Designing a nanobody against an antibiotic biosynthesis monooxygenase

The target is an antibiotic biosynthesis monooxygenase from Gammaproteobacteria, or possibly one domain of it. Its site is a largely helical surface bordered by loops. Every structure and binding effect here is a model prediction, and experiments might show something different.

Target sequence: MIYVTAELQIKPEVDLIQAKQQIQTFCSDMESEVGCVQATATYDVEDERRVILWERYQDQAAIEAHFAMPHTQAFIALGLTELVKATNSRF

Starting nanobody: EVQLVESGGGLVQAGESLRLSCAASGSSISDLNAGWYRQPPGKQREGVAAILVSGVEVYAESVKGRFAISKANAKNTVYLQMNSLRPEDTAVYYCKVWDPTTEYWGQGTQVTVSS

Numbering runs sequentially along each chain, with no antibody scheme. At the start, the binder's CDR2 lies against target Val34 and the helix from Ala61 to Ala65, while binder Trp98, in CDR3, packs against target Met69 and Pro70 and hydrogen-bonds to the backbone of Ala68. All mutations are in the binder, and each variant is compared with the baseline, the best design so far.

1. Would you keep V53T+P100Y or drop it? Val53, in CDR2, has no lasting contact, and Pro100, in CDR3, only grazes target Ala68, Pro70 and Gln73. Keep it: predicted binding improves, and this becomes the baseline. Thr53 stays out of contact, while Tyr100 packs against target Ala68 and Gln73. The broad ring plausibly covers surface that proline could not, though the two mutations are not tested apart.

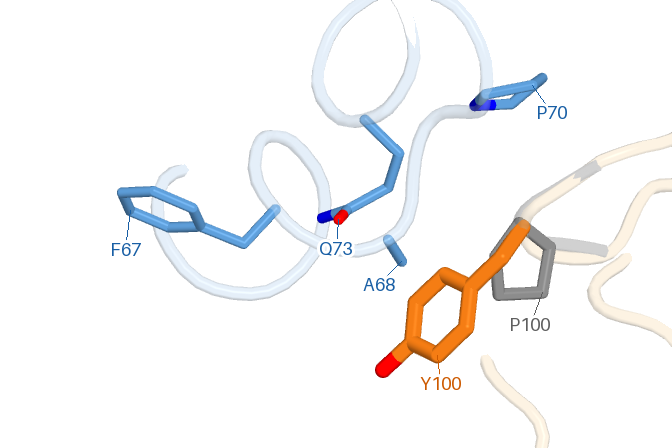
P100Y beside target Phe67, Ala68, Pro70 and Gln73, with the old side chain gray, the new one orange and the target blue. Throughout, dashed lines are the polar contacts of just the one model drawn; only those that persist from model to model count as bonds in the text.

2. Would D99K make the binder better? Asp99, in CDR3, brushes target Ala68 and Pro70. Probably not; it looks far worse. Lys99 finds no stable partner, and binder Tyr100 leaves target Ala68. Reversing the charge may unsettle the loop, since so little direct contact is at stake.

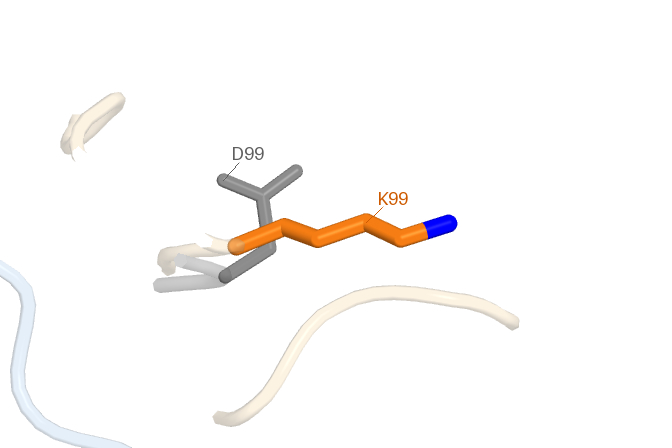
D99K, with no target residue near enough to draw.

3. Should N33P bind worse than the baseline? Asn33, in CDR1, makes only glancing contact with target Ala68. Yes, it should bind far worse. No reliable binding arrangement emerges. Proline restricts the backbone and removes its amide hydrogen, so it may distort the structure supporting the binding loops.

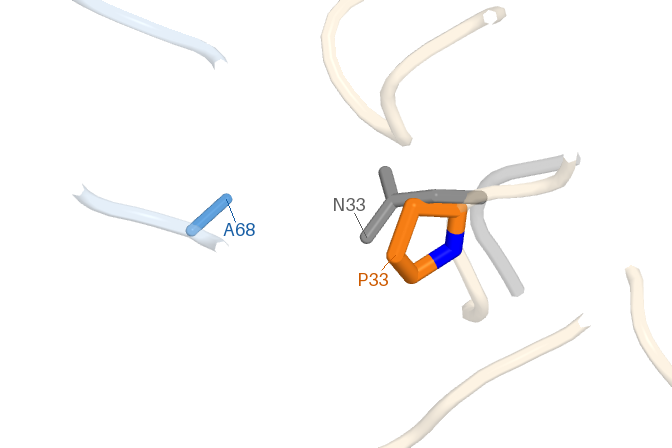
N33P beside target Ala68.

4. Does V58G+Y100F+T101F strengthen binding? Val58, in CDR2, packs against target Val34, Ala61 and Ala62; in CDR3, Tyr100 rests on target Ala68 and Gln73, and Thr101 grazes Pro70. No, predicted binding falls steeply. The variant cannot be placed with confidence. Glycine would leave a gap in a hydrophobic contact, but either phenylalanine could share the blame.

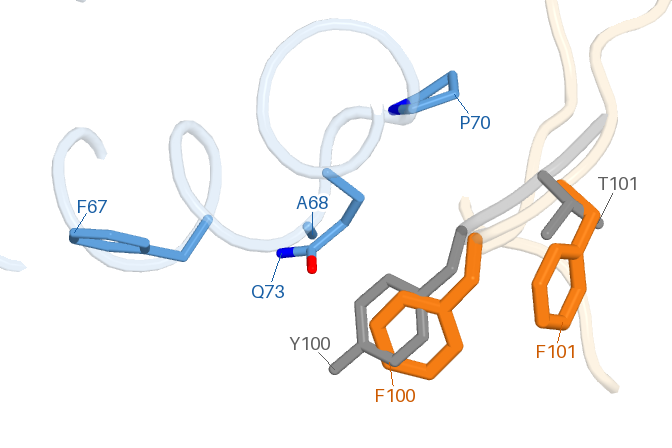
Y100F and T101F laid onto the earlier design's pose, near target Phe67, Ala68, Pro70 and Gln73.

5. Does S54T lose or gain affinity? Ser54, in CDR2, hydrogen-bonds to target Glu64. Neither, by prediction, so the baseline stays. Thr54 keeps that bond, although binder Glu61 loses a backbone hydrogen bond to target Gln58. Both side chains offer a hydroxyl, and the extra methyl seems to add little.

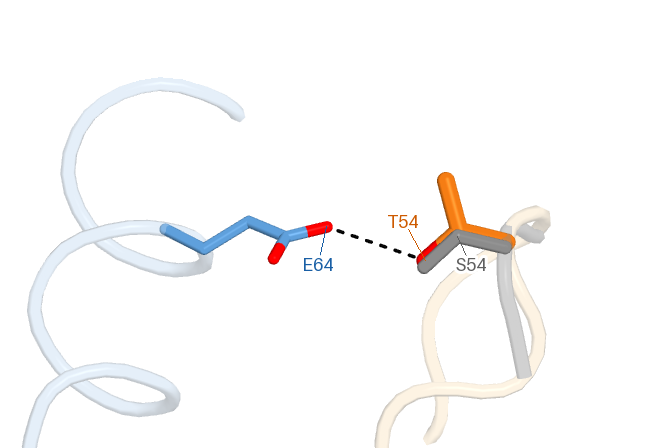
S54T beside target Glu64.

6. Is V58I one to keep or to drop? Val58 sits against target Val34, Ala61 and Ala62. Drop it; predicted binding suffers badly. Ile58 adds target Ala65 to those contacts, but binder Ser54 loses its bond to target Glu64, and binder Val56 leaves target Ala61 and Glu64. One extra carbon may be enough to prop CDR2 away from the helix.

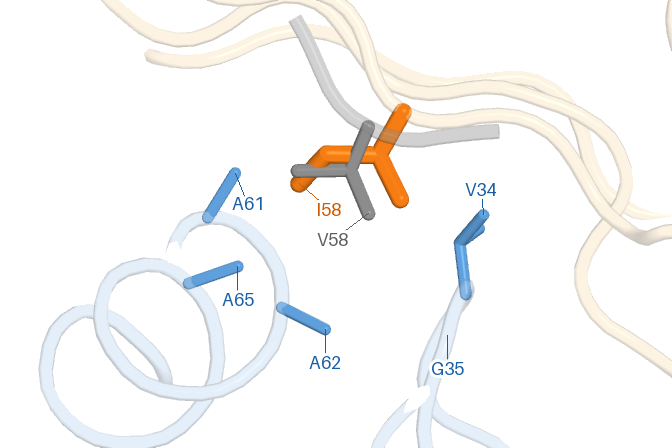
V58I among target Val34, Gly35, Ala61, Ala62 and Ala65.

7. Would Y100K improve the binder? Tyr100 covers target Ala68 and Gln73. Probably not; it looks much worse. Lys100 reaches only Gln73. A flexible, charged chain is likely a poor substitute for a flat ring on this uncharged patch.

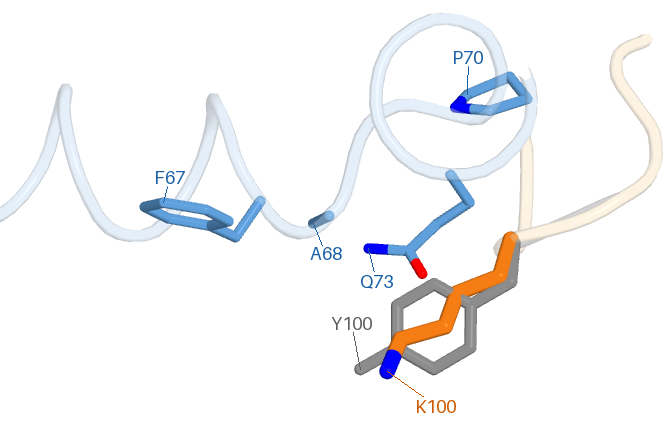
Y100K near target Phe67, Ala68, Pro70 and Gln73.

8. Should we expect weaker binding from L52I+W98E+E103R? Leu52, in CDR2, packs against target Glu64 and Ala65. In CDR3, Trp98 engages target Ala68, Met69 and Pro70, and Glu103 brushes Pro70. Yes, we should expect it to be far weaker. Ile52 shifts to target Ala65 and Ala68, Glu98 retains only Pro70, and Arg103 skims His71. Binder Asn33 gains a hydrogen bond to the backbone of target Ala68, but binder Ser54, Glu61 and Tyr100 all lose contacts. Removing tryptophan, which both packs and donates a hydrogen bond, is a likely cost, though it is not isolated.

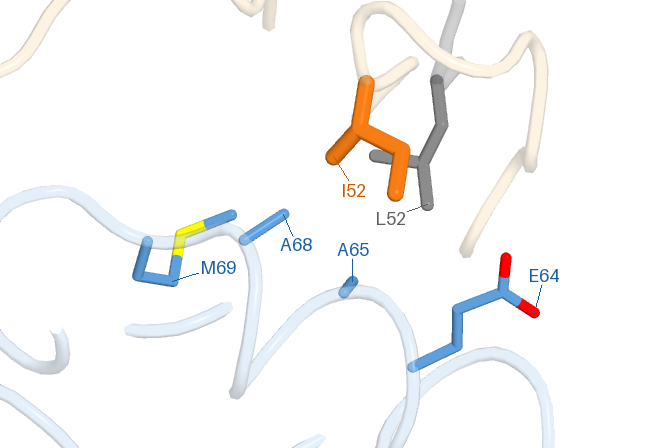
L52I beside target Glu64, Ala65, Ala68 and Met69.

9. Does A50D+V58I make the nanobody bind better? Both CDR2 residues touch target Val34, and Val58 also meets Ala61 and Ala62. No, it is predicted to bind worse. Asp50 stays on Val34, Ile58 keeps Val34 and Ala61, and binder Gly47 gains a backbone-to-backbone hydrogen bond with target Ser32. Binder Ser54 and Val56 lose their hold again. The drop is smaller than with V58I alone, suggesting that Asp50 offsets some of the harm.

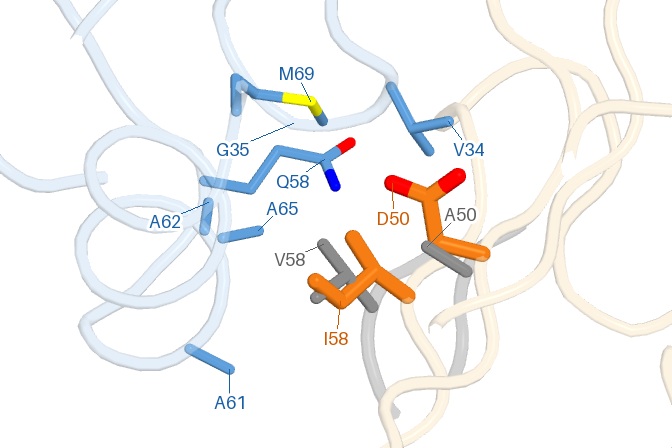
V58I and A50D near target residues including Val34, Ala61, Ala62, Ala65 and Met69.

10. Is affinity gained or lost with V56R+Y100L? Val56, in CDR2, lies against target Ala61 and Glu64, and Tyr100 against Ala68 and Gln73. Predicted affinity is lost, by a wide margin. No trustworthy pose appears. Arginine might seem a natural partner for Glu64, but its bulk may not fit, and leucine lacks tyrosine's ring. Either could be responsible.

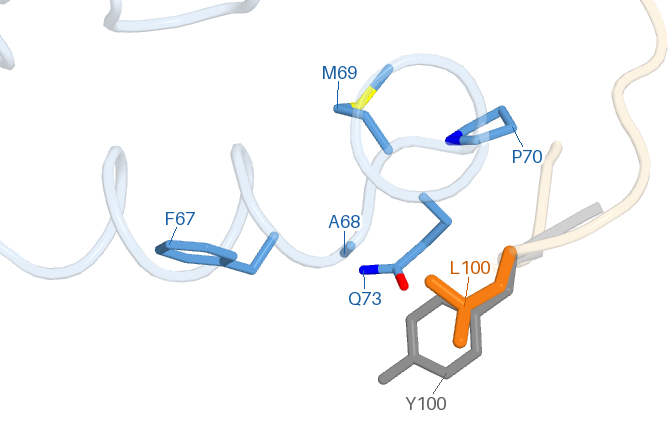
Y100L laid onto the earlier design's pose, near target Phe67, Ala68, Met69, Pro70 and Gln73.

11. Would you keep L52I+Y59L? In CDR2, Leu52 contacts target Glu64 and Ala65, while Tyr59 just brushes Val34 and Gln58. Drop it; predicted binding suffers. Ile52 again trades Glu64 for Ala68, and Leu59 makes a backbone hydrogen bond to target Gln58. Isoleucine branches nearer the backbone and may fit the helix less well, but these contacts do not settle the cause.

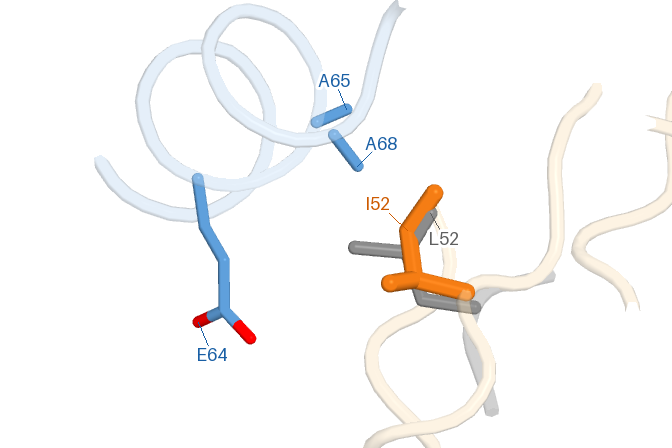
L52I beside target Glu64, Ala65 and Ala68.

12. Would L52R+V58Y make a better binder? Together, Leu52 and Val58 cover target Val34, Ala61, Ala62, Glu64 and Ala65. Probably not; it looks far worse. The predicted placement becomes uncertain. Both replacements are larger, and may crowd a surface where small alanines let the binder come close.

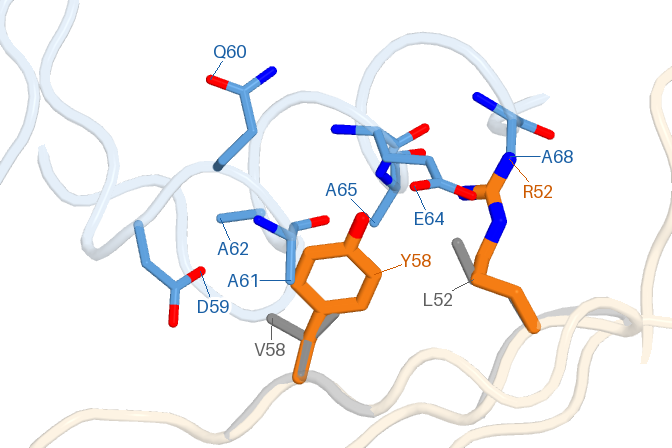
V58Y and L52R laid onto the earlier design's pose, near target residues including Ala61, Ala62, Glu64 and Ala65.

13. Should V56T bind worse than the baseline? Val56 packs against target Ala61 and Glu64. No, it should bind better, and it becomes the baseline. Thr56 keeps both contacts and adds a hydrogen bond to Glu64. Threonine has nearly valine's shape, so it likely preserves the fit while giving the carboxylate another hydroxyl partner.

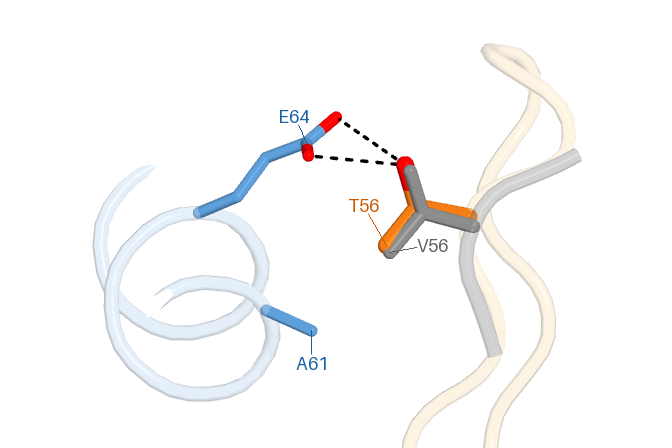
V56T beside target Ala61 and Glu64.

14. Does Y100K help now that Thr56 is in place? Tyr100 still rests on target Ala68 and Gln73. No, predicted binding is far worse. Lys100 again touches only Gln73, so the gain in CDR2 apparently cannot make up for this change in CDR3.

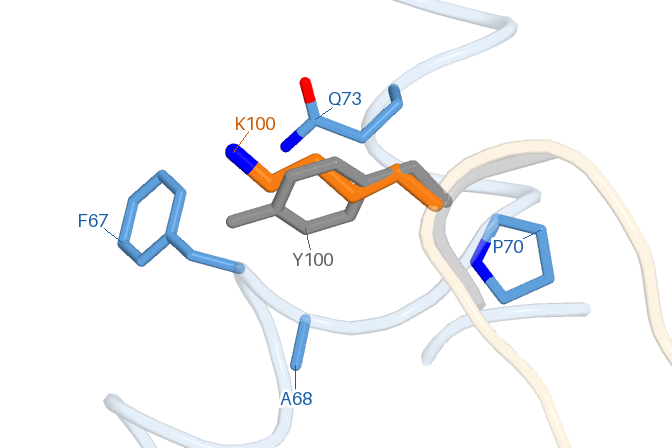
Y100K near target Phe67, Ala68, Pro70 and Gln73.

15. Does E57L gain or lose affinity? Glu57, in CDR2, only skims target Ala61. Predicted affinity hardly moves, and the baseline stays. Leu57 is just as peripheral, and a hydrophobic side chain presumably earns little unless it is buried.

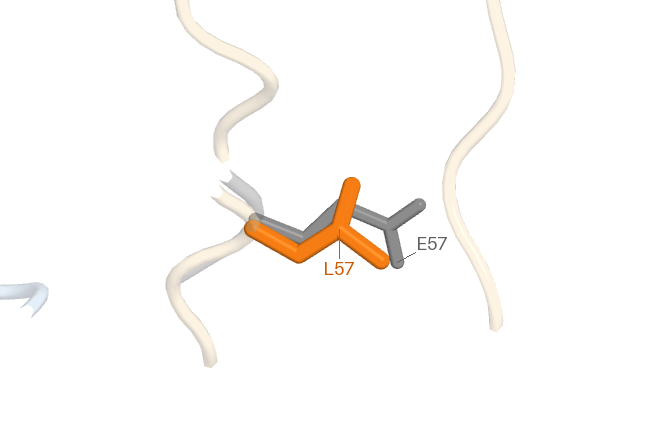
E57L, with no target residue close enough to show.

16. Would you keep A50D+Y59H+D99E or drop it? Ala50 packs against target Val34, Tyr59 now makes a backbone hydrogen bond to Gln58, and Asp99 grazes Ala68 and Pro70. Keep it; predicted binding improves, giving a new baseline. Asp50 and His59 preserve their predecessors' contacts, while Glu99 keeps the negative charge without a lasting contact. Binder Gly47 bonds to target Ser32, as in the other Asp50 variant, binder Glu61 packs against target Gln58, and binder Thr101 meets target Gln73, although binder Tyr100 leaves target Ala68. A small resettling of the interface may explain the gain, which cannot be assigned to one mutation.

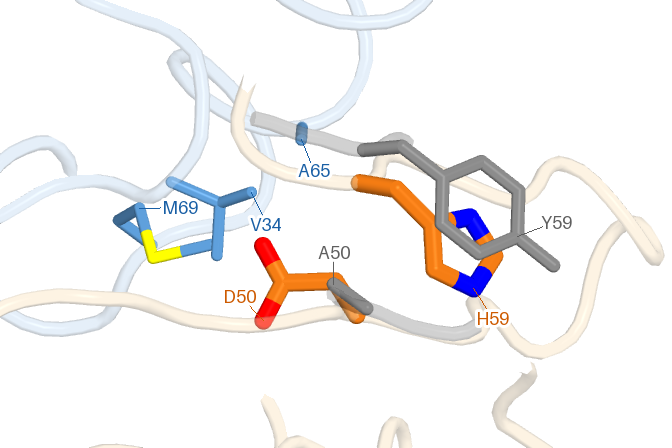
A50D and Y59H near target Val34, Ala65 and Met69.

The best design overall carries A50D+V53T+V56T+Y59H+D99E+P100Y. It is predicted to bind far better than the starting nanobody, with a confidently modelled interface.

Final nanobody: EVQLVESGGGLVQAGESLRLSCAASGSSISDLNAGWYRQPPGKQREGVADILTSGTEVHAESVKGRFAISKANAKNTVYLQMNSLRPEDTAVYYCKVWEYTTEYWGQGTQVTVSS

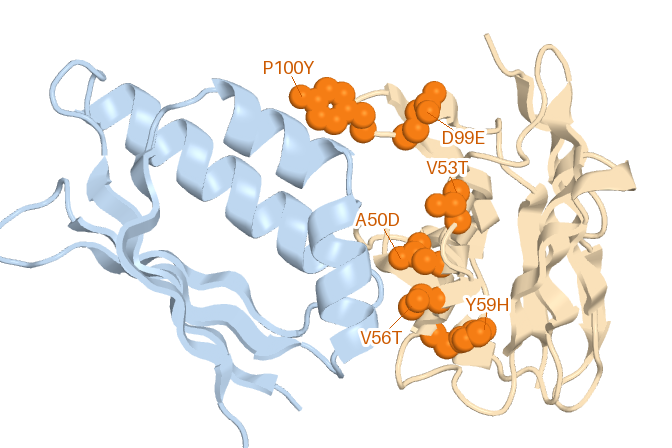
The final complex, with the target pale blue, the binder pale orange and side chains that differ from the start as orange spheres.

What does this target want? The predictions favor a close fit by CDR2: binder Val58 against target Val34, Ala61 and Ala62, binder Leu52 along the helix, and small hydroxyl side chains at binder positions 54 and 56 for target Glu64. Binder Tyr37 and Asp50 also cover target Val34, while backbone hydrogen bonds reach target Ser32 and Gln58. In CDR3, they favor keeping Trp98 against target Ala68, Met69 and Pro70, an acidic residue at binder position 99, and Tyr100 beside target Gln73.

The predictions argue against proline at binder position 33, lysine at 99 or 100, and even slight added bulk at 58. Replacing binder Leu52 or Trp98, or placing arginine at 56, also looks risky, although those mutations appear only in combination.